Client: This site on a bacterial acetyltransferase mixes greasy side chains with charged ones, spread over helix, strand and loop. How does a nanobody cover the first kind without stranding the second away from water?

The target is: MDWQYENGRIYSTDENGELMCEATFIRKENGEMDIDHTYVNPVLRGQGVAAQMMEVVAEYFRKEQLKTTATCSYANIWLKRHEKLYPDILSEDTSDQAVACKIDGKH

The starting nanobody is: EVQLVESGGGLVQPGGSLTLSCAASGFTISNYIMAWYRQAPGKKRELVAYIDPDGNIDYMKSVKGRFTISRDNAKNSVYLQMNSLRAEDTAVYYCAAITAPLSYDYWGQGTLVTVSS

In silico complex, binder last:
């Protein structure tokens, strides 16, 4: 997939510009990030795209030497599941509450 | 109507045990990541444990070895066995059904667990 990087957003679209996947994150007052939304288009369901997207996001945070929490519940669980691979991007405040991911992926 | 209903909370002494149950209706849990979260008064909600559709399980560090999550897809239910309870385990416990990022998560209303002498 072709990943697009914007301030606070990593996403991919199809050939027609339709949103395929998206992760958004905000900068908290302590300078760390929070992943607040994830989206995968239903047409990609069951193809491992959500995991691929989270790997792209995690590698981006690693490269930028950023630490993150996740209020997005999918991302929250993903970070816990991969904490041995990505301990360097985990905030000490990783017990932040999860919030529901938006169905449409927009903010 | 989609609903998650937690039960089994209560008052228990330190070192005691409780089993929390979460019954789902209006959907089937088989394709969801099922999770328990907890929130103590004045604290942020935190992930306690999850079990995914493939049966992969993990726990927050402070409960590992004391708590066990399980799912029963035939009963459309998720459980949290809590052993060796401590005062710091006092919280409202929430059941959540989480899809890989396609739709809204579903949340229960919570059940209170109080660990006190």
């Amino acid at each position: 997939m072709d990943w697009q990087y914007e301030n606070g957003r990593i996403y991919s679209t199809d050939e027609n510009g339709e949103l395929m996947c998206e992760a958004t994150f905000i900068r908290k007052e302590n300078g760390e990030m929070d992943i607040d939304h994830t989206y995968v288009n239903p047409v990609l369901r069951g193809q491992g795209v959500a995991a691929q997207m989270m790997e792209v996001v995690a590698e981006y945070f690693r490269k930028e030497q950023l630490k993150t929490t996740a209020t997005c519940s999918y991302a929250n669980i993903w970070l816990k599941r991969h904490e041995k691979l990505y301990p360097d991007i985990l905030s000490e405040d990783t017990s932040d509450q999860a919030v529901a991911c938006k169905i449409d992926g927009k903010h | 109507e989609v609903q998650l209903v937690e039960s089994g909370g209560g008052l228990v002494q330190p070192g005691g045990s409780l089993t929390l149950s979460c019954a789902a209706s209006g959907f089937t849990i088989s394709n969801y990541i099922m999770a328990w979260y907890r929130q103590a008064p004045g604290k942020k909600r935190e992930l306690v444990a999850y079990i995914d559709p493939d049966g992969n399980i993990d726990y927050m560090k402070s409960v590992k070895g004391r708590f066990t999550i399980s799912r029963d897809n035939a009963k459309n239910s998720v459980y949290l066995q809590m052993n060796s309870l401590r005062a710091e385990d006092t919280a409202v416990y929430y059941c959540a059904a989480i899809t890989a990022p396609l739709s809204y998560d579903y949340w229960g209303q919570g059940t209170l667990v109080t660990v006190s002498s």

Consultant: We can compare each mutant with the reference, meaning the best design so far. Every structure and binding outcome here is computed, not measured. Numbering runs sequentially along each chain, not by an antibody scheme, and swaps are always in the binder.

Client: If Y50→E goes into CDR2, is the complex more or less stable?

Consultant: Less stable, by prediction. Y50 lies against target I77 and R81, while glutamate leaves no reliable binding arrangement. A carboxylate is probably poor cover for isoleucine, even with an arginine nearby.

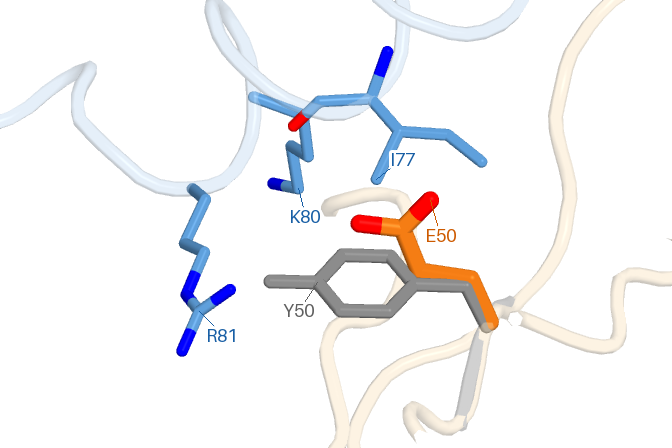
Y50→E laid onto the reference pose near target I77, K80 and R81, with the old side chain gray, the new orange and target residues blue. In every panel, a dashed line is a polar contact in that particular model; the text follows the consensus of the predictions, so the two can differ.

Client: Does I33→Q, in CDR1, make the binder less effective?

Consultant: Yes, it is predicted to be less effective. I33 also touches target I77, and this mutant cannot be placed with confidence either. I infer that a polar amide suits that greasy spot badly.

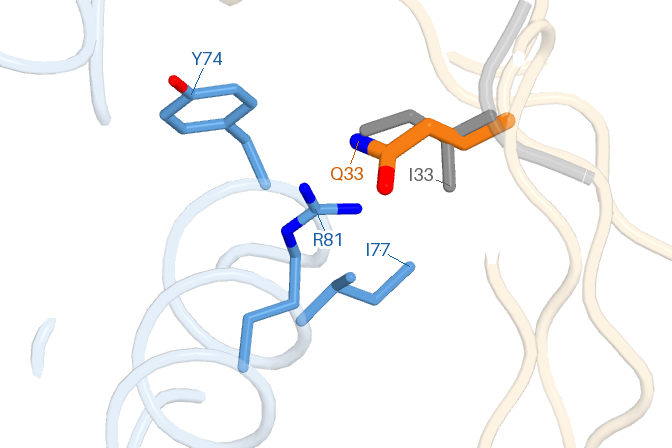
I33→Q beside target Y74, I77 and R81.

Client: Does L102→I, in CDR3, cost us any binding?

Consultant: No cost; predicted binding holds. Leucine rests on target V40, N41 and R45, whereas isoleucine only grazes V40, P42 and R45. Snug packing here seems dispensable, but without a gain the reference keeps leucine.

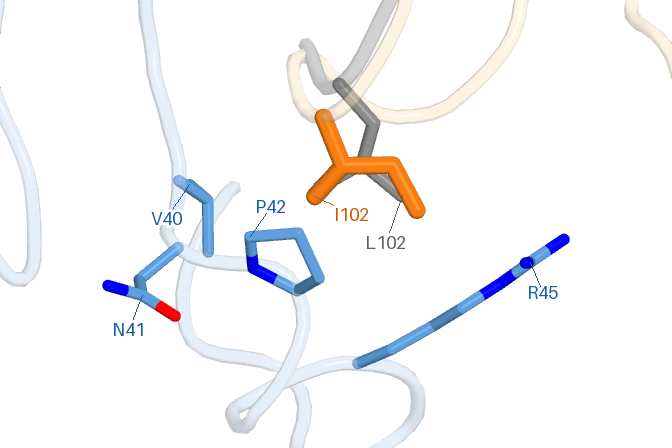
L102→I beside target V40, N41, P42 and R45.

Client: With D105→S in CDR3, is the complex more or less stable?

Consultant: About equally stable in the model. Both side chains hydrogen-bond to target S73, suggesting that the charge is optional. Elsewhere, binder R45 gains contact with target A98, while binder P101 loses its packing on the target strand. D105 stays.

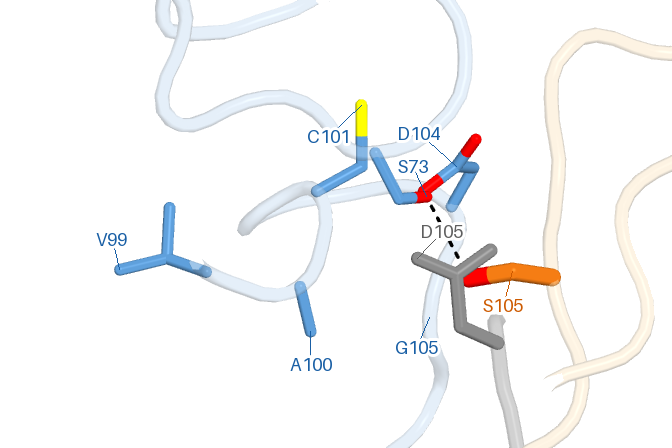
D105→S with target S73, V99 and A100.

Client: Does D52→E/N56→Y/S103→G render the binder less effective?

Consultant: No, it is predicted to be more effective, and becomes the reference. In CDR2, E52 keeps the salt bridge to target R81 and adds packing against it. Y56 also leans on that arginine, where asparagine has no steady contact. CDR3 position 103 only brushes the target before and after. Better cover of R81 may help, but no swap can take the credit alone.

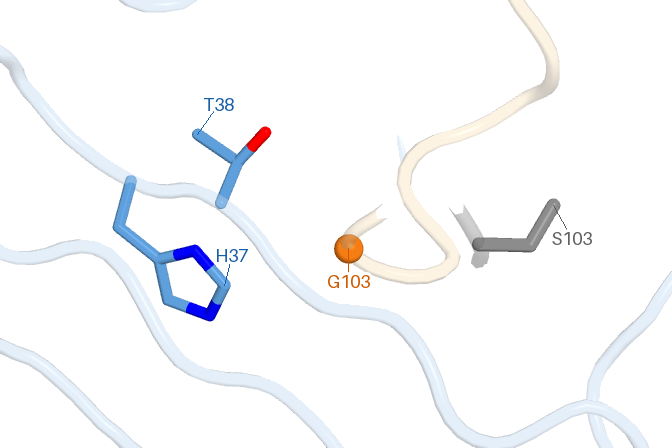
S103→G near target H37 and T38, with the old binder laid onto the new pose.

Client: Does E52→Y/Y56→Q/T99→V cost us anything?

Consultant: Yes, predicted binding drops. Y52 touches target I77 and R81 but gives up the salt bridge, and Q56 hydrogen-bonds to R81 while offering it no ring. CDR3 position 99 has no steady contact either way. The new contacts may not repay the lost charge and ring.

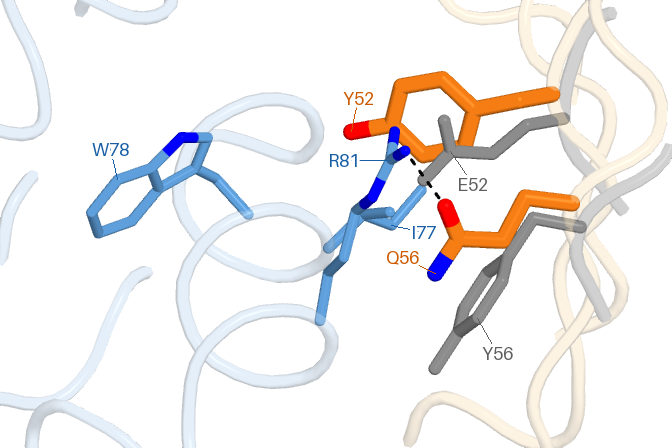
E52→Y/Y56→Q beside target I77, W78 and R81.

Client: If E52→W goes in alone, is the complex more or less stable?

Consultant: More stable, as modelled, so this is the new reference. Glutamate meets only target R81, whereas tryptophan spans I77, W78 and R81. Its broad ring plausibly shields this helix face from water. The pose shifts, and binder D54 takes over the salt bridge to R81, although polar links to target N76 and K80 are lost.

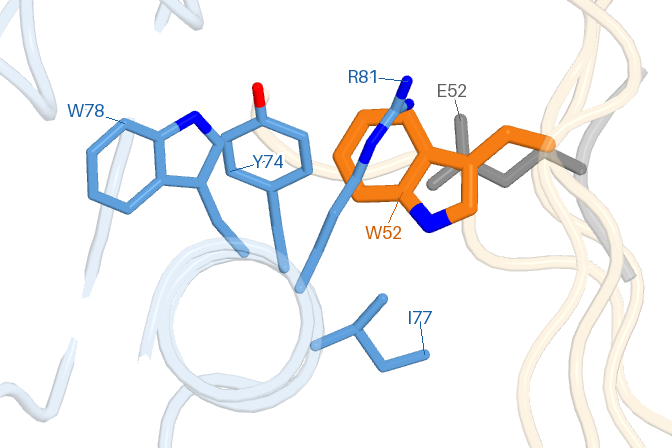
E52→W beside target Y74, I77, W78 and R81.

Client: Does Y50→K/D54→R/L102→I make the binder less effective?

Consultant: Yes, far less effective by prediction, with no trustworthy pose. In the reference, Y50 covers target I77 and D54 pairs with target R81, so two positive replacements could repel that arginine. L102→I is neutral alone in the starting design, which points suspicion at the other two.

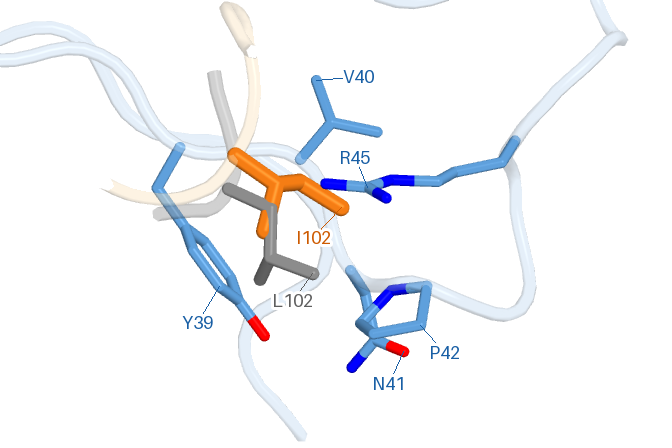
L102→I laid onto the reference pose near target V40, P42 and R45.

Client: Is there a binding cost to Y106→N, in CDR3?

Consultant: Yes, the model loses binding. Tyrosine lies against target D104, while asparagine finds no lasting partner, probably because it is too short. Binder K44 also parts from target Q97.

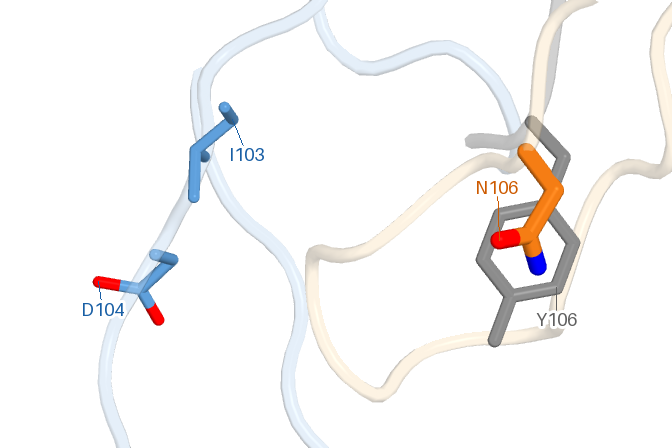
Y106→N beside target I103 and D104.

Client: Does W52→M leave the complex more or less stable?

Consultant: Far less stable, the prediction says. Methionine keeps contact with target R81 but loses I77 and W78. This single swap suggests that greasiness is not enough: a thin, flexible chain cannot cover what the flat double ring does.

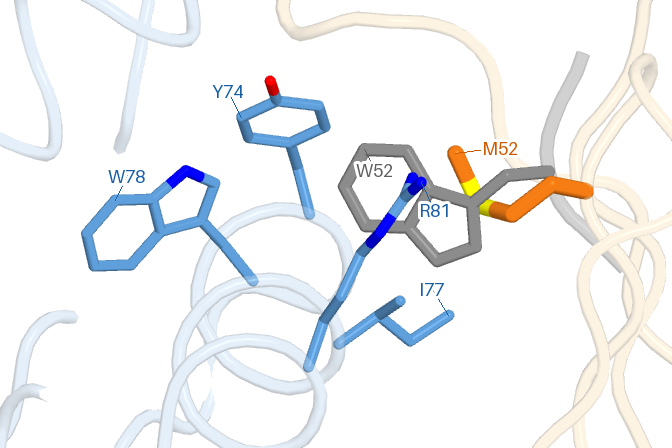
W52→M beside target Y74, I77, W78 and R81.

Client: Is the binder less effective with W52→E/L102→E/Y104→H?

Consultant: Yes, it is expected to be far less effective. E52 and E102 form salt bridges with target R81 and R45 respectively. However, position 52 lets go of target I77 and W78, and H104 loses tyrosine's contacts with target C101 and K102. Charge pairs must pay to shed water, which may be why they fail to compensate.

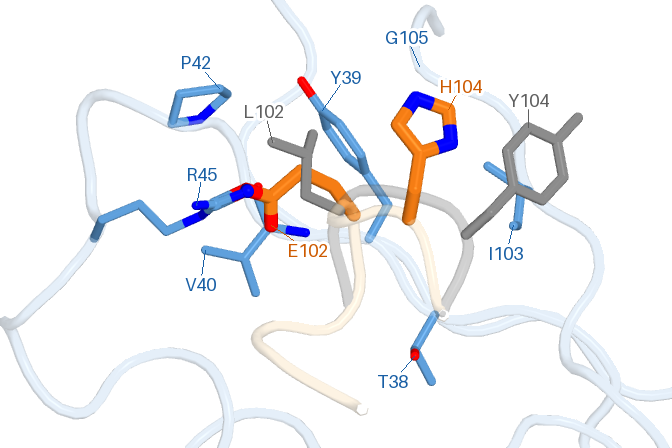
L102→E/Y104→H with target Y39, R45 and I103.

Client: Do we give up any binding with I29→V/W52→D/P101→E?

Consultant: Yes, computed binding falls. D52 pairs only with target R81. In CDR3, E101 trades proline's strand contacts for a salt bridge to target R45, while CDR1 position 29 makes no steady contact in either form. Losing tryptophan is the likeliest cause, though it is not isolated here.

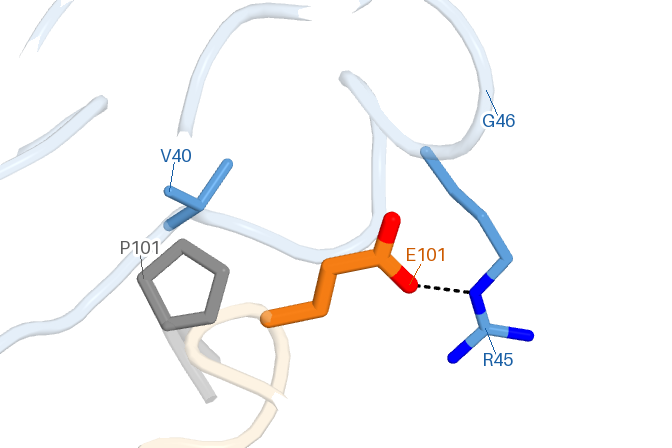
P101→E near target V40, R45 and G46, with the old binder laid onto the new pose.

Client: If P101→V goes in, is the complex more or less stable?

Consultant: More stable by prediction, and it becomes the reference. Proline sits on target T38, Y39, V40 and A50, with a backbone hydrogen bond to V40. Valine sits on V40, P42 and R45, and its binder neighbours A100 and L102 both bond to the V40 backbone. Removing proline's constraint probably lets the loop align with the strand.

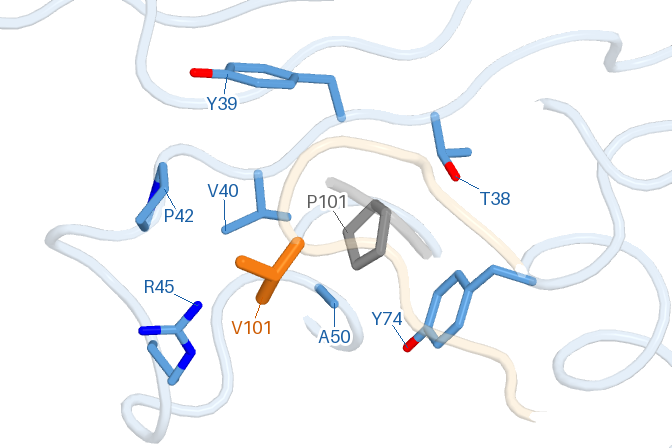
P101→V among target T38, Y39, V40, P42 and R45.

Client: Does Y56→N/T99→D/G103→S render the binder less effective?

Consultant: Yes, less effective in the model. N56 still touches target R81, D99 gains a salt bridge to target R45, and S103 bonds to the backbone of target T38. Against that, binder L102 loses its backbone bond to target V40, and binder D58 nears the like-charged target E83. These changes and the missing ring may outweigh the gains.

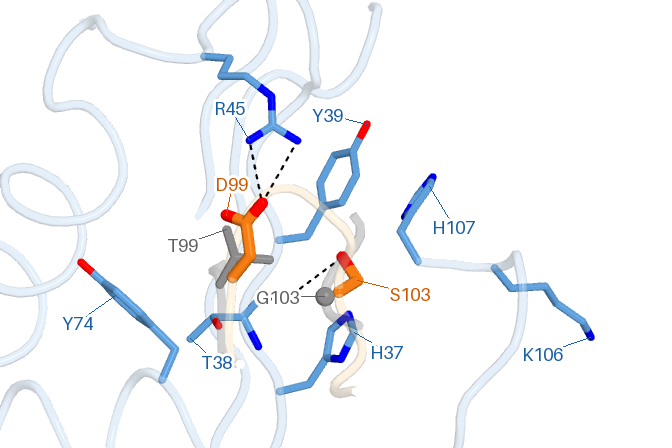
T99→D/G103→S with target H37, T38, R45 and Y74.

Client: Does A35→M/Y50→V/Y104→F cost us anything?

Consultant: Yes, a large loss of binding is predicted. M35 in CDR1 presses on target I77, which alanine only skims, but V50 and binder framework residue L47 both lose hold of it. F104 drops a faint contact with target G105. Disturbed packing around I77 seems the best explanation, though the swaps cannot be separated.

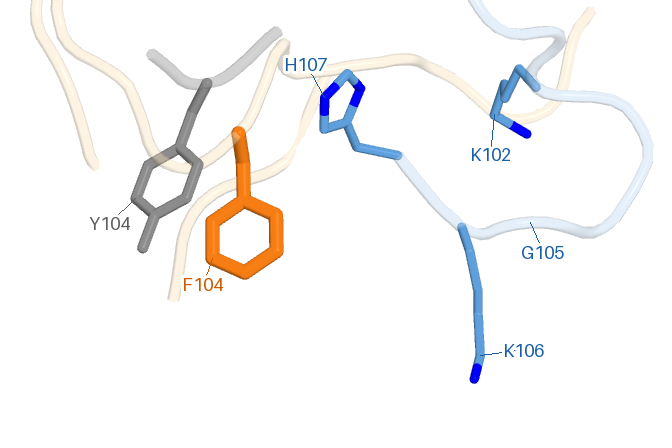
Y104→F near target K102, G105, K106 and H107.

Client: With W52→D/V101→R/G103→S, is the complex more or less stable?

Consultant: Far less stable, as computed. D52 pairs with target R81 but abandons Y74, I77 and W78. R101 keeps only target R45, a like charge, and binder L102 loses its backbone bond to target V40. Position 103 still just grazes the strand. Both the helix and strand patches appear to suffer.

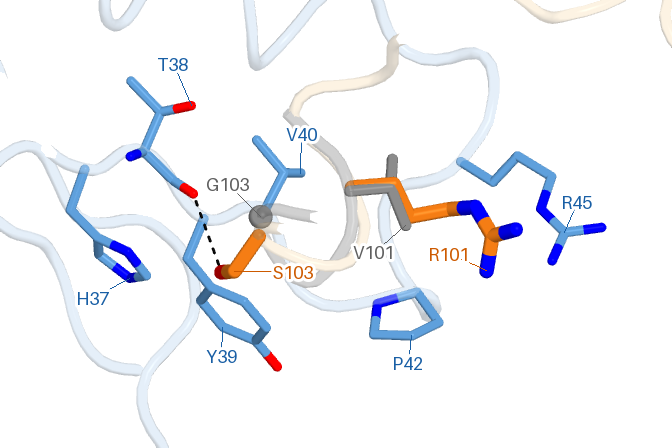
V101→R/G103→S with target T38, V40, P42 and R45.

Client: Which design comes out best overall?

Consultant: The one carrying D52→W/N56→Y/P101→V/S103→G relative to the start. It is predicted to bind far better, with a confidently modelled interface.

Its sequence is: EVQLVESGGGLVQPGGSLTLSCAASGFTISNYIMAWYRQAPGKKRELVAYIWPDGYIDYMKSVKGRFTISRDNAKNSVYLQMNSLRAEDTAVYYCAAITAVLGYDYWGQGTLVTVSS

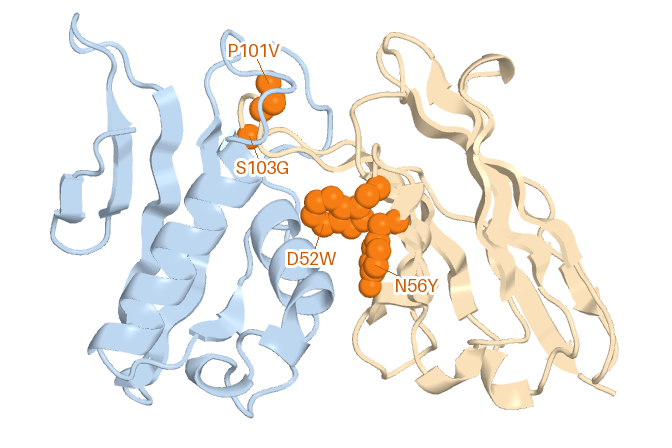
The whole final complex, target pale blue and binder pale orange, with side chains that differ from the start as orange spheres.

Client: So what does this target want from a binder?

Consultant: The predictions favor broad hydrophobic cover around target I77, supplied by binder I33, L47, Y50, I98 and especially W52, the only residue tried at 52 that also packs against target W78. For target R81, they favor an acid at binder position 54 alongside the rings of W52 and Y56, although the swaps at 54 and 56 are never tested alone.

In CDR3, they favor valine over proline at 101, with the flanking backbone bonded to target V40, and tyrosine over asparagine at 106. In the starting design, 102 accepts leucine or isoleucine, and 105 accepts aspartate or serine as the partner for target S73. They argue against polar or charged replacements at 33 and 50, shrinking W52, and trading broad packing or backbone hydrogen bonds for extra salt bridges.